A histidine stood in the middle of this binding site, on a target helix, with a lysine and an arginine close by. Further along the surface came a tyrosine, another arginine and a cysteine in a loop. The target was a putative sensory box histidine kinase/response regulator from Lachnospiraceae, possibly just one domain of it, and the binder was a 94-residue minibinder.

Target sequence: MEFIDVLIKMEIDPQETIRRFCQNESLLKKYLLRFRDEATYPSLKKAIEEKDYKEIETCAHTLKGLSANLGMNNLSKRCAYIVDAVRNNTYDNLDEMFAKVEEEYDRLRECLKELE

Starting binder: DEEDEAEIAELILDIFNYLGFMRELIRDIREYLEEARRRREEGGDEEEIREIVREAVNLFIILQDQFIAFLGALVRLPRRVRRAVRRRRRRRRQ

Modelled complex:
């Protein structure tokens, strides 16, 4: 599968994101593959399990930024919902919101196997 | 108030995100430059060395963009704090 086809499957805008990485597909690929092992997602999962709301906000905000840098806009948006919920002190749906983050994160990791 | 606090918190977290990515980029730039130096010392292929340096240059361009955004956030932070203080004082007088 071609690199651009994998980006489309991941719902990453190829033109916008490759441009951000200096028209360098190899460089973008390096950072996409590094994202698999980035520690913020495990930290967010742990914070959710521990109901550490301040840590949840910090980790979700960090993952929002990291995913946005890579054009992973769906994941970034799902993380933003968690950030907004914590800031509004509305905790009842955090497990459900995290399940949606986890779903998209797992989907992206499966797509990234095509780049290995 | 809560909205002012949320705006300041968002800006602080953005600053930490910029710092984190910049640190990552700087580490990668150093690794590329060390690899280029090592290959040059070993008499390696000049075209391959040039490609490694080109990768470092591309990372430097991304780093510059992140640094500019970081500086922008640093400038906005004290302005946001000062505005929040003024709003709190105005509300107390009313």
């Amino acid at each position: 599968m071609e690199f651009i086809d994998v980006l489309i499957k991941m719902e990453i805008d190829p033109q916008e994101t490759i441009r951000r990485f200096c028209q360098n597909e190899s460089l973008l690929k390096k950072y996409l593959l590094r994202f698999r092992d980035e520690a913020t997602y495990p930290s967010l999962k742990k914070a959710i399990e521990e109901k550490d709301y301040k840590e949840i906000e910090t980790c979700a905000h960090t993952l929002k930024g990291l995913s946005a840098n890579l054009g992973m806009n769906n994941l970034s948006k799902r993380c933003a919902y968690i950030v907004d919920a914590v800031r509004n002190n509305t905790y009842d749906n955090l497990d459900e919101m995290f399940a949606k983050v986890e779903e998209e994160y797992d989907r992206l990791r499966e797509c990234l196997k095509e780049l290995e | 108030d809560e909205e002012d606090e949320a705006e300041i918190a968002e800006l602080i977290l953005d600053i930490f995100n910029y710092l984190g990515f910049m640190r990552e980029l700087i580490r990668d730039i150093r690794e590329y430059l060390e690899e280029a130096r090592r290959r040059r010392e070993e008499g390696g292929d000049e075209e391959e060395i040039r490609e490694i340096v080109r990768e470092a240059v591309n990372l430097f361009i991304i780093l510059q963009d992140q640094f500019i955004a970081f500086l922008g956030a640093l400038v906005r932070l004290p302005r946001r704090v000062r505005r929040a203080v003024r709003r709190r004082r105005r509300r107390r007088r009313q």

At the start, the binder's first helix ran past the target's H61, Y31 and R34, while its second helix lay against the target's F21, C22 and L27. Each design made one substitution in the running best, initially the starting binder. All structures and binding effects here were computed, and none is an experimental finding.

The first design was N17->T, on the binder's first helix, where the asparagine hydrogen bonded to both the side chain and the backbone of target H61. Predicted affinity after the substitution stood below that of the running best. The variant could not be placed reliably on the target. Threonine is shorter and has only a hydroxyl to offer, so it probably could not reproduce the amide's bonds.

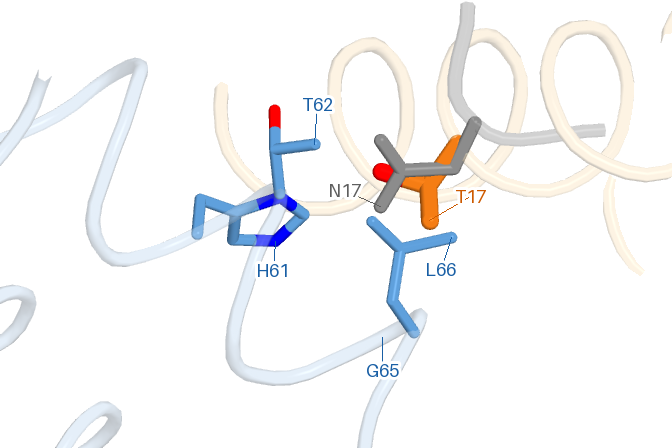
N17->T near target H61, T62, G65 and L66, with the old side chain in gray, the new one in orange and the target's residues in blue. Dashes in these pictures mark polar contacts in a single prediction; only those that persist from model to model count as bonds in the text.

Further along that helix, D28->L replaced an aspartate that hydrogen bonded to target Y31 and formed a salt bridge with R34. With the running best as the baseline, it sharply lowered predicted affinity. No dependable binding arrangement emerged. Leucine can make neither interaction, and likely left two polar target groups facing hydrocarbon.

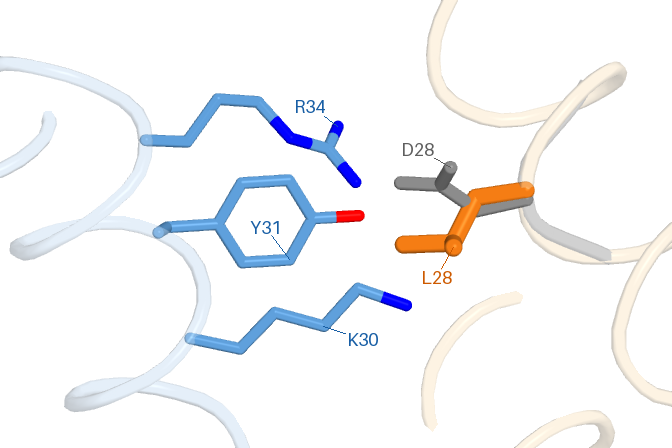
D28->L laid onto the earlier design's pose, with target K30, Y31 and R34.

E10->Q altered a first-helix glutamate that hydrogen bonded to target H61, made salt bridges with K64 and R87, and lay against R87. The variant showed reduced binding in the prediction, and its position on the target was uncertain. Glutamine keeps nearly the same shape, which points to the negative charge as the missing ingredient.

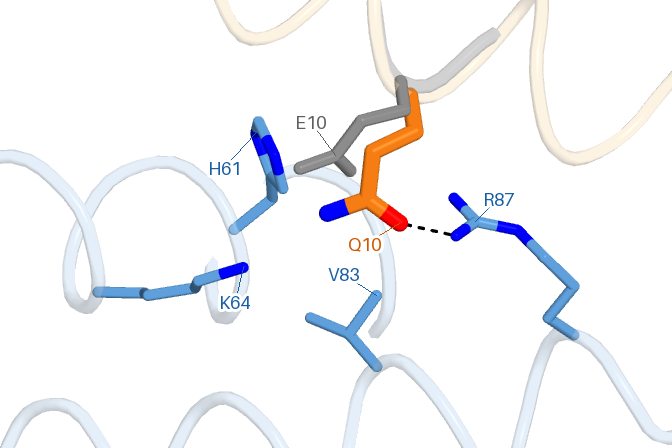
E10->Q beside target H61, K64, V83 and R87.

On the second helix, L59->Y changed a leucine that rested on target L27 and Y31. Modelled affinity came out below that of the running best. With no trustworthy pose to inspect, the cause is a guess, but a long, rigid ring may not have fitted the space leucine filled.

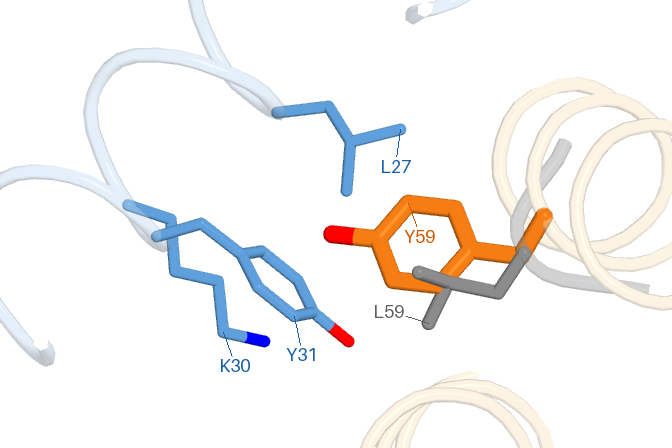
L59->Y among target L27, K30 and Y31.

N17->D returned to the binder asparagine that bonded to target H61. It lowered predicted affinity far beneath the baseline, and the complex did not settle into a clear arrangement. Aspartate has the right length, but its charged side chain can only accept hydrogen bonds. As with threonine, losing the amide was the likely problem, particularly if it had been donating to the histidine's backbone carbonyl.

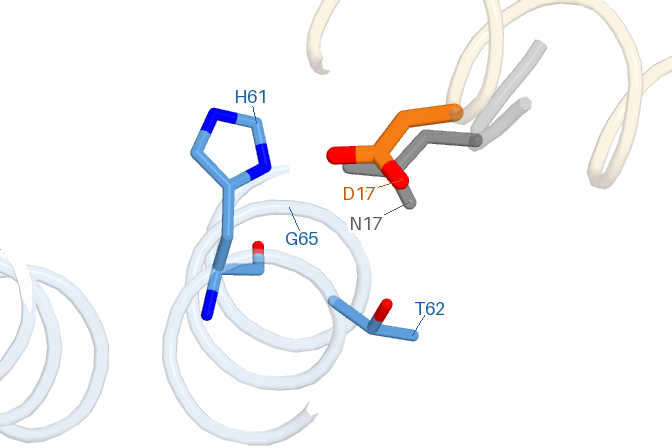
N17->D with target H61, T62 and G65.

Near the start of the first helix, A6->N replaced an alanine that only grazed target R87. This variant showed improved predicted binding and became the running best. The asparagine lay against R87, with no hydrogen bond identified. Its extra reach probably added contact at the edge of the site while remaining polar enough for the surrounding water.

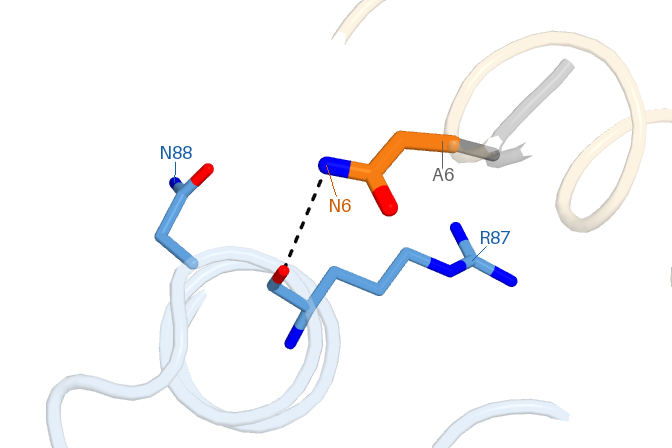
A6->N next to target R87 and N88.

With N6 carried forward, I62->L changed a second-helix isoleucine that sat against the target's F21. Computed affinity fell short of the running best. Leucine touched the same phenylalanine, so the contacts did not explain the drop, though the different branching may have loosened the fit.

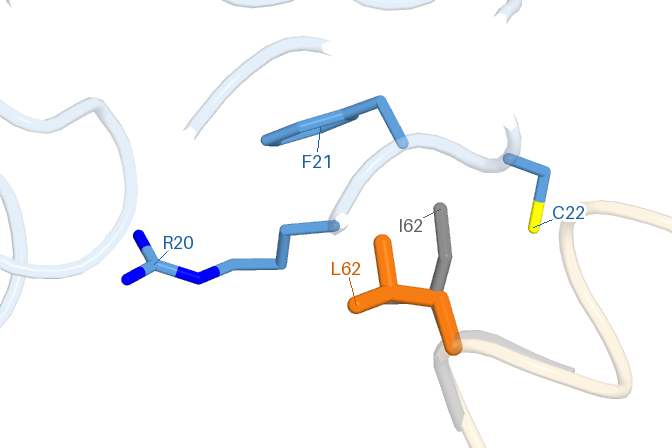
I62->L facing target R20, F21 and C22.

E24->Q neutralized a first-helix glutamate that leaned on target Y31 and formed a salt bridge with R34. Against the running best, it lowered predicted affinity. The glutamine left Y31 and only brushed R34. Binder R27 also no longer sat close to the like-charged R34, but any relief from that repulsion apparently did not make up for the lost salt bridge.

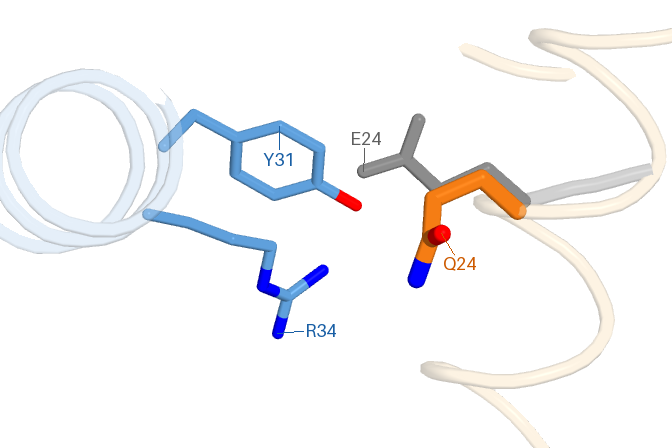
E24->Q with target Y31 and R34.

I61->L swapped the second-helix isoleucine that lay on the target's loop residue C22. The variant showed weaker modelled binding. Leucine still met C22, leaving no obvious explanation in the contacts. Together with position 62, the result suggested that this patch was sensitive to side-chain shape as well as hydrophobicity.

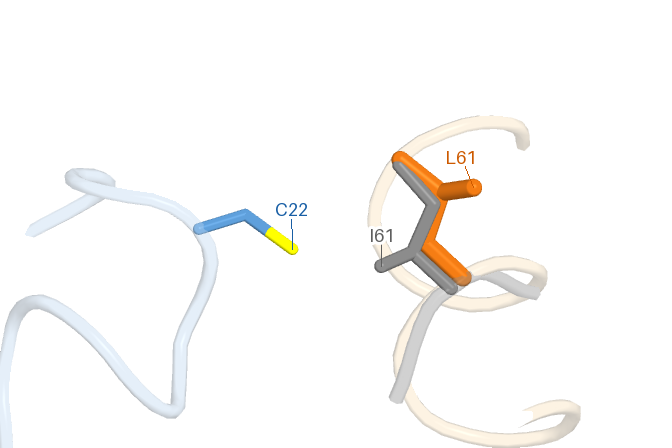
I61->L against target C22.

E10->Q was then tried on the binder carrying N6, again replacing the glutamate that engaged target H61, K64 and R87. Predicted affinity stood far below that of the running best, and once more no reliable pose was found. The added contact from N6 to R87 evidently could not stand in for a negative charge between the lysine and the arginine.

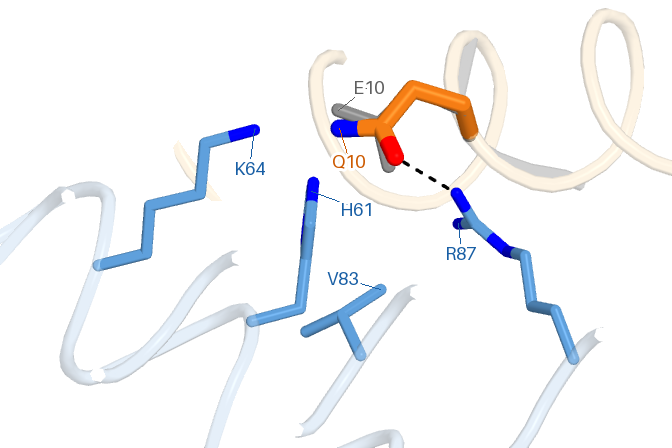
E10->Q in the N6 background, with target H61, K64, V83 and R87.

L25->Y changed a first-helix leucine that made only glancing contact with target Y31. It raised predicted affinity above the baseline, and the running best now carried both N6 and Y25. The tyrosine settled against Y31 and hydrogen bonded to target N69, so its ring and its hydroxyl each found a partner, a plausible source of the gain.

The neighboring contacts shifted too. Binder F21 moved from target Y31 to L66, and binder D28 now lay against Y31. Binder Y32 lost its hydrogen bond to K30 and came to rest on target L27, which binder L59 let go. Some of the benefit may have come from this rearrangement.

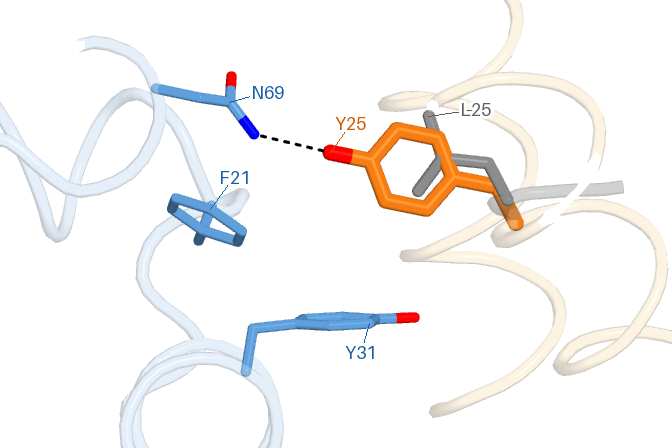
L25->Y with the target's F21, Y31 and N69.

N17->E put a glutamate in place of the asparagine bonded to target H61. The variant showed greatly reduced predicted binding, and where it would sit was unclear. Glutamate is longer and, like aspartate, cannot donate a hydrogen bond. All three replacements were consistent with a need for a neutral amide of asparagine's reach.

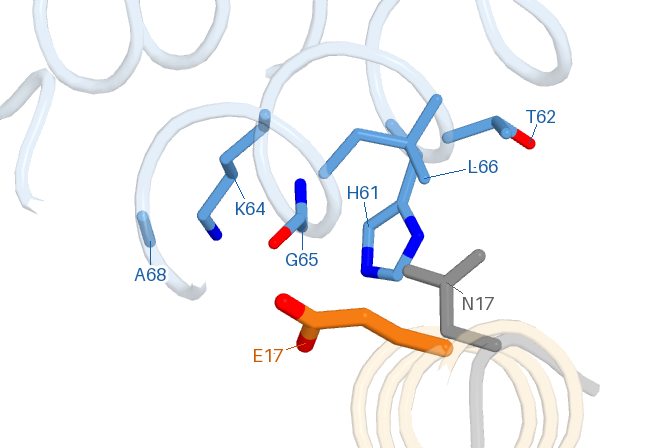
N17->E laid onto the earlier design's pose, near target H61, T62, K64, G65, L66 and A68.

E24->K reversed the charge of the binder glutamate that now lay against target Y31 and R34 and was salt bridged to the latter. Modelled affinity ended up far below that of the running best. The lysine found a salt bridge of its own, with target E38, but the old contacts disappeared. Binder Y25 lost its bond to N69, D28 no longer pressed on Y31, and Y32 and L59 reverted to their earlier contacts. Both glutamine and lysine gave up the pairing with R34, and a positive charge probably added repulsion.

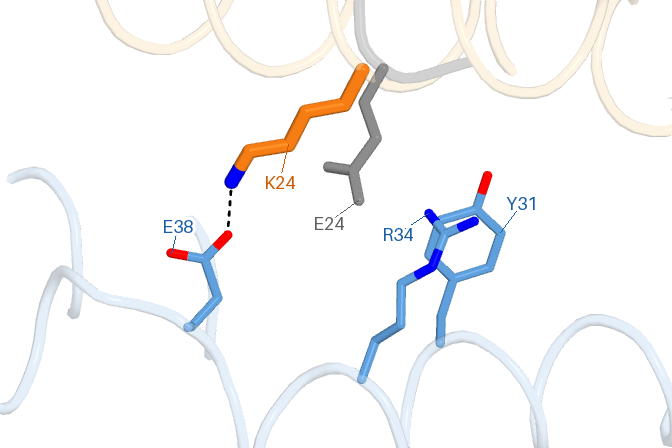
E24->K with target Y31, R34 and E38.

F21->L shrank the binder's first-helix phenylalanine, which spread across target G65, L66 and N69. Relative to the running best, it cut predicted affinity steeply. Leucine reached only N69, and on the other helix binder N58 lost a hydrogen bond to target N24. A glycine leaves an open stretch on a helix surface, and the broad ring probably covered it in a way leucine could not.

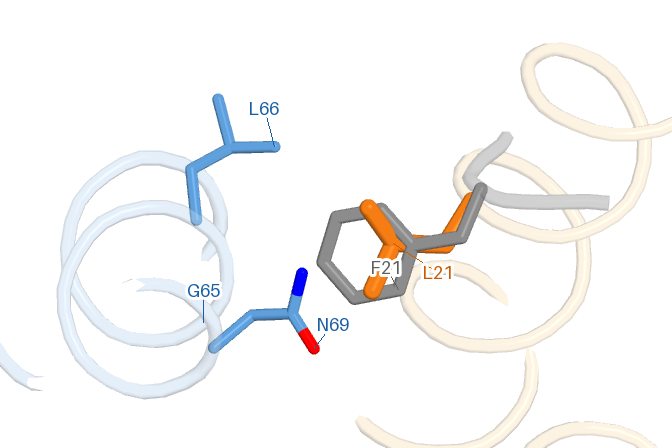
Binder F21->L over target G65, L66 and N69.

L59->I revisited the second-helix leucine, which at this point rested on target Y31. The variant showed reduced computed binding. Isoleucine contacted L27 instead, binder Y32 lost its hold on L27, and binder E55 and N58 lost hydrogen bonds to target S26 and N24, respectively. Since tyrosine had also fared worse here, leucine's particular shape may have helped seat the helix.

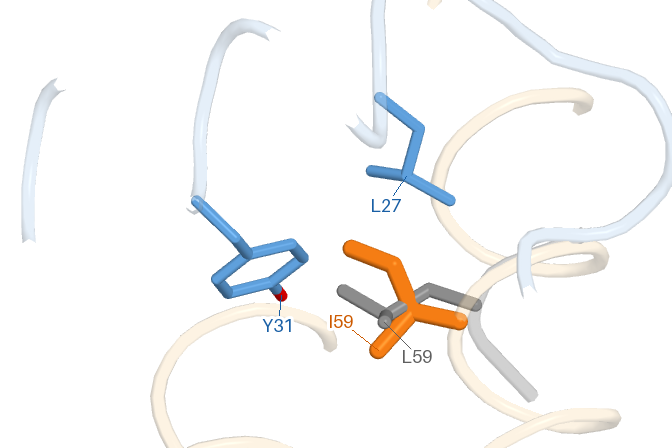
L59->I between target L27 and Y31.

L13->F enlarged the first-helix leucine that lay against target H61. Predicted affinity stood well beneath that of the running best, and the binder had no well-defined place on the target. An aromatic ring can stack with histidine, but here it may have crowded a residue that binder E10, D14 and N17 also needed to reach.

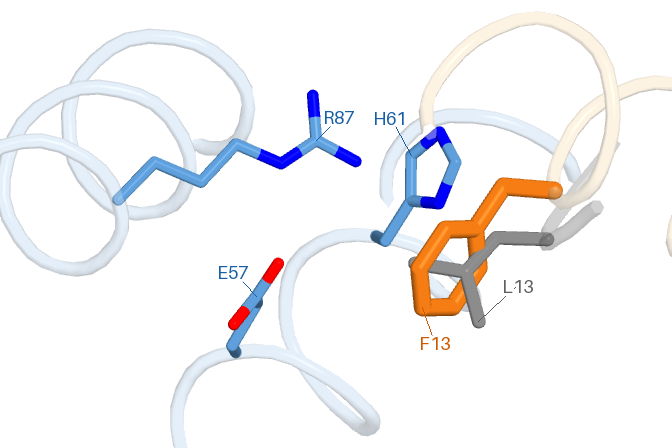
L13->F near target E57, H61 and R87.

N58->S shortened a second-helix asparagine that touched target C22 and hydrogen bonded to N24. With the running best as the baseline, it raised predicted affinity, and S58 was carried forward alongside N6 and Y25. Serine kept both interactions and also nestled against N24. The smaller side chain probably let the target's loop sit closer without sacrificing the polar bond.

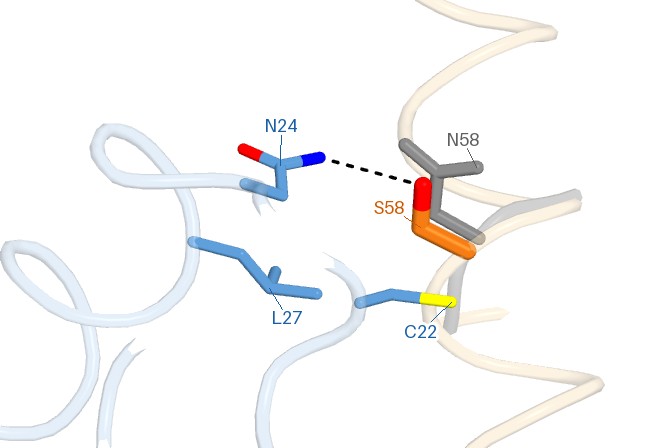
N58->S beside target C22, N24 and L27.

S58->R then replaced that serine, which lay against target C22 and N24 and bonded to N24. The variant showed much weaker predicted binding and gave no convincing pose. A long, charged arginine likely had no room against the loop, in keeping with serine's advantage over asparagine.

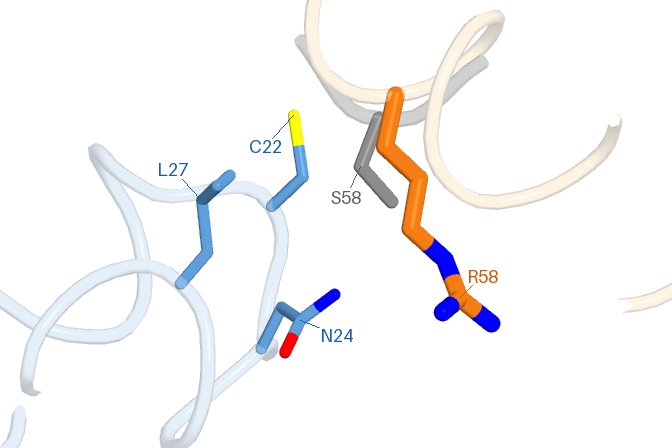
S58->R with target C22, N24 and L27.

E51->Q neutralized a second-helix glutamate that had no lasting contact with the target. Predicted affinity stood about level with that of the running best, and the substitution was not kept. Glutamine made no consistent contact either. Unlike the same substitution at positions 10 and 24, this one removed a charge that had no partner across the interface.

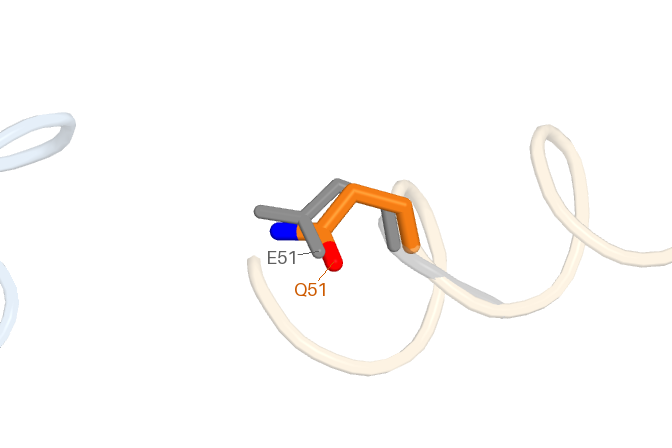
E51->Q, with no target residue close enough to be drawn.

The best design overall combined A6->N, L25->Y and N58->S. It was predicted to bind far better than the starting binder, with a confidently modelled interface.

Final binder: DEEDENEIAELILDIFNYLGFMREYIRDIREYLEEARRRREEGGDEEEIREIVREAVSLFIILQDQFIAFLGALVRLPRRVRRAVRRRRRRRRQ

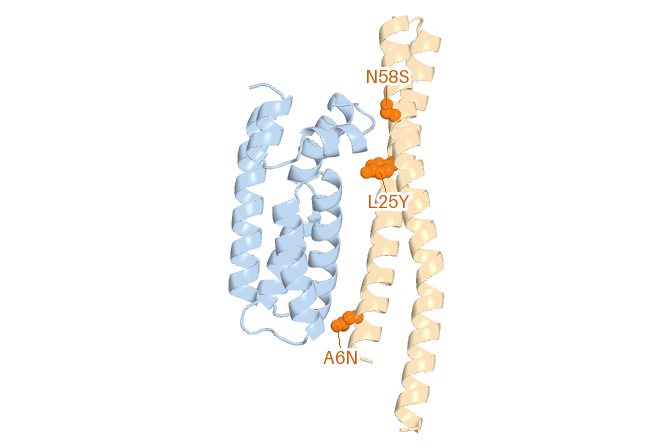
The final complex, with the target in pale blue, the binder in pale orange and the side chains that differ from the start as orange spheres.

Taken together, the predictions favored a close, mostly polar fit around target H61: asparagine at binder position 17, leucine rather than a larger ring at 13, and a negative charge at 10 to pair with K64 and R87. Binder D14 also bonded to H61, though it was never varied. Target R34 called for acidic partners at positions 24 and 28, with D28 also bonding to Y31. Aromatic side chains suited the middle of the first helix, with phenylalanine at 21 covering target G65, L66 and N69, and tyrosine at 25 linking Y31 and N69.

On the second helix, the predictions preferred a small hydrogen-bonding serine at 58 against the target's C22 and N24, leucine at 59, and isoleucines at 61 and 62. The gains came from extending side chains that scarcely reached the target, at 6 and 25, and from trimming one at 58. The changes to avoid were removing or reversing a paired negative charge, replacing the amide at 17, shrinking the ring at 21, adding bulk at 13, 58 or 59, and treating leucine and isoleucine as interchangeable.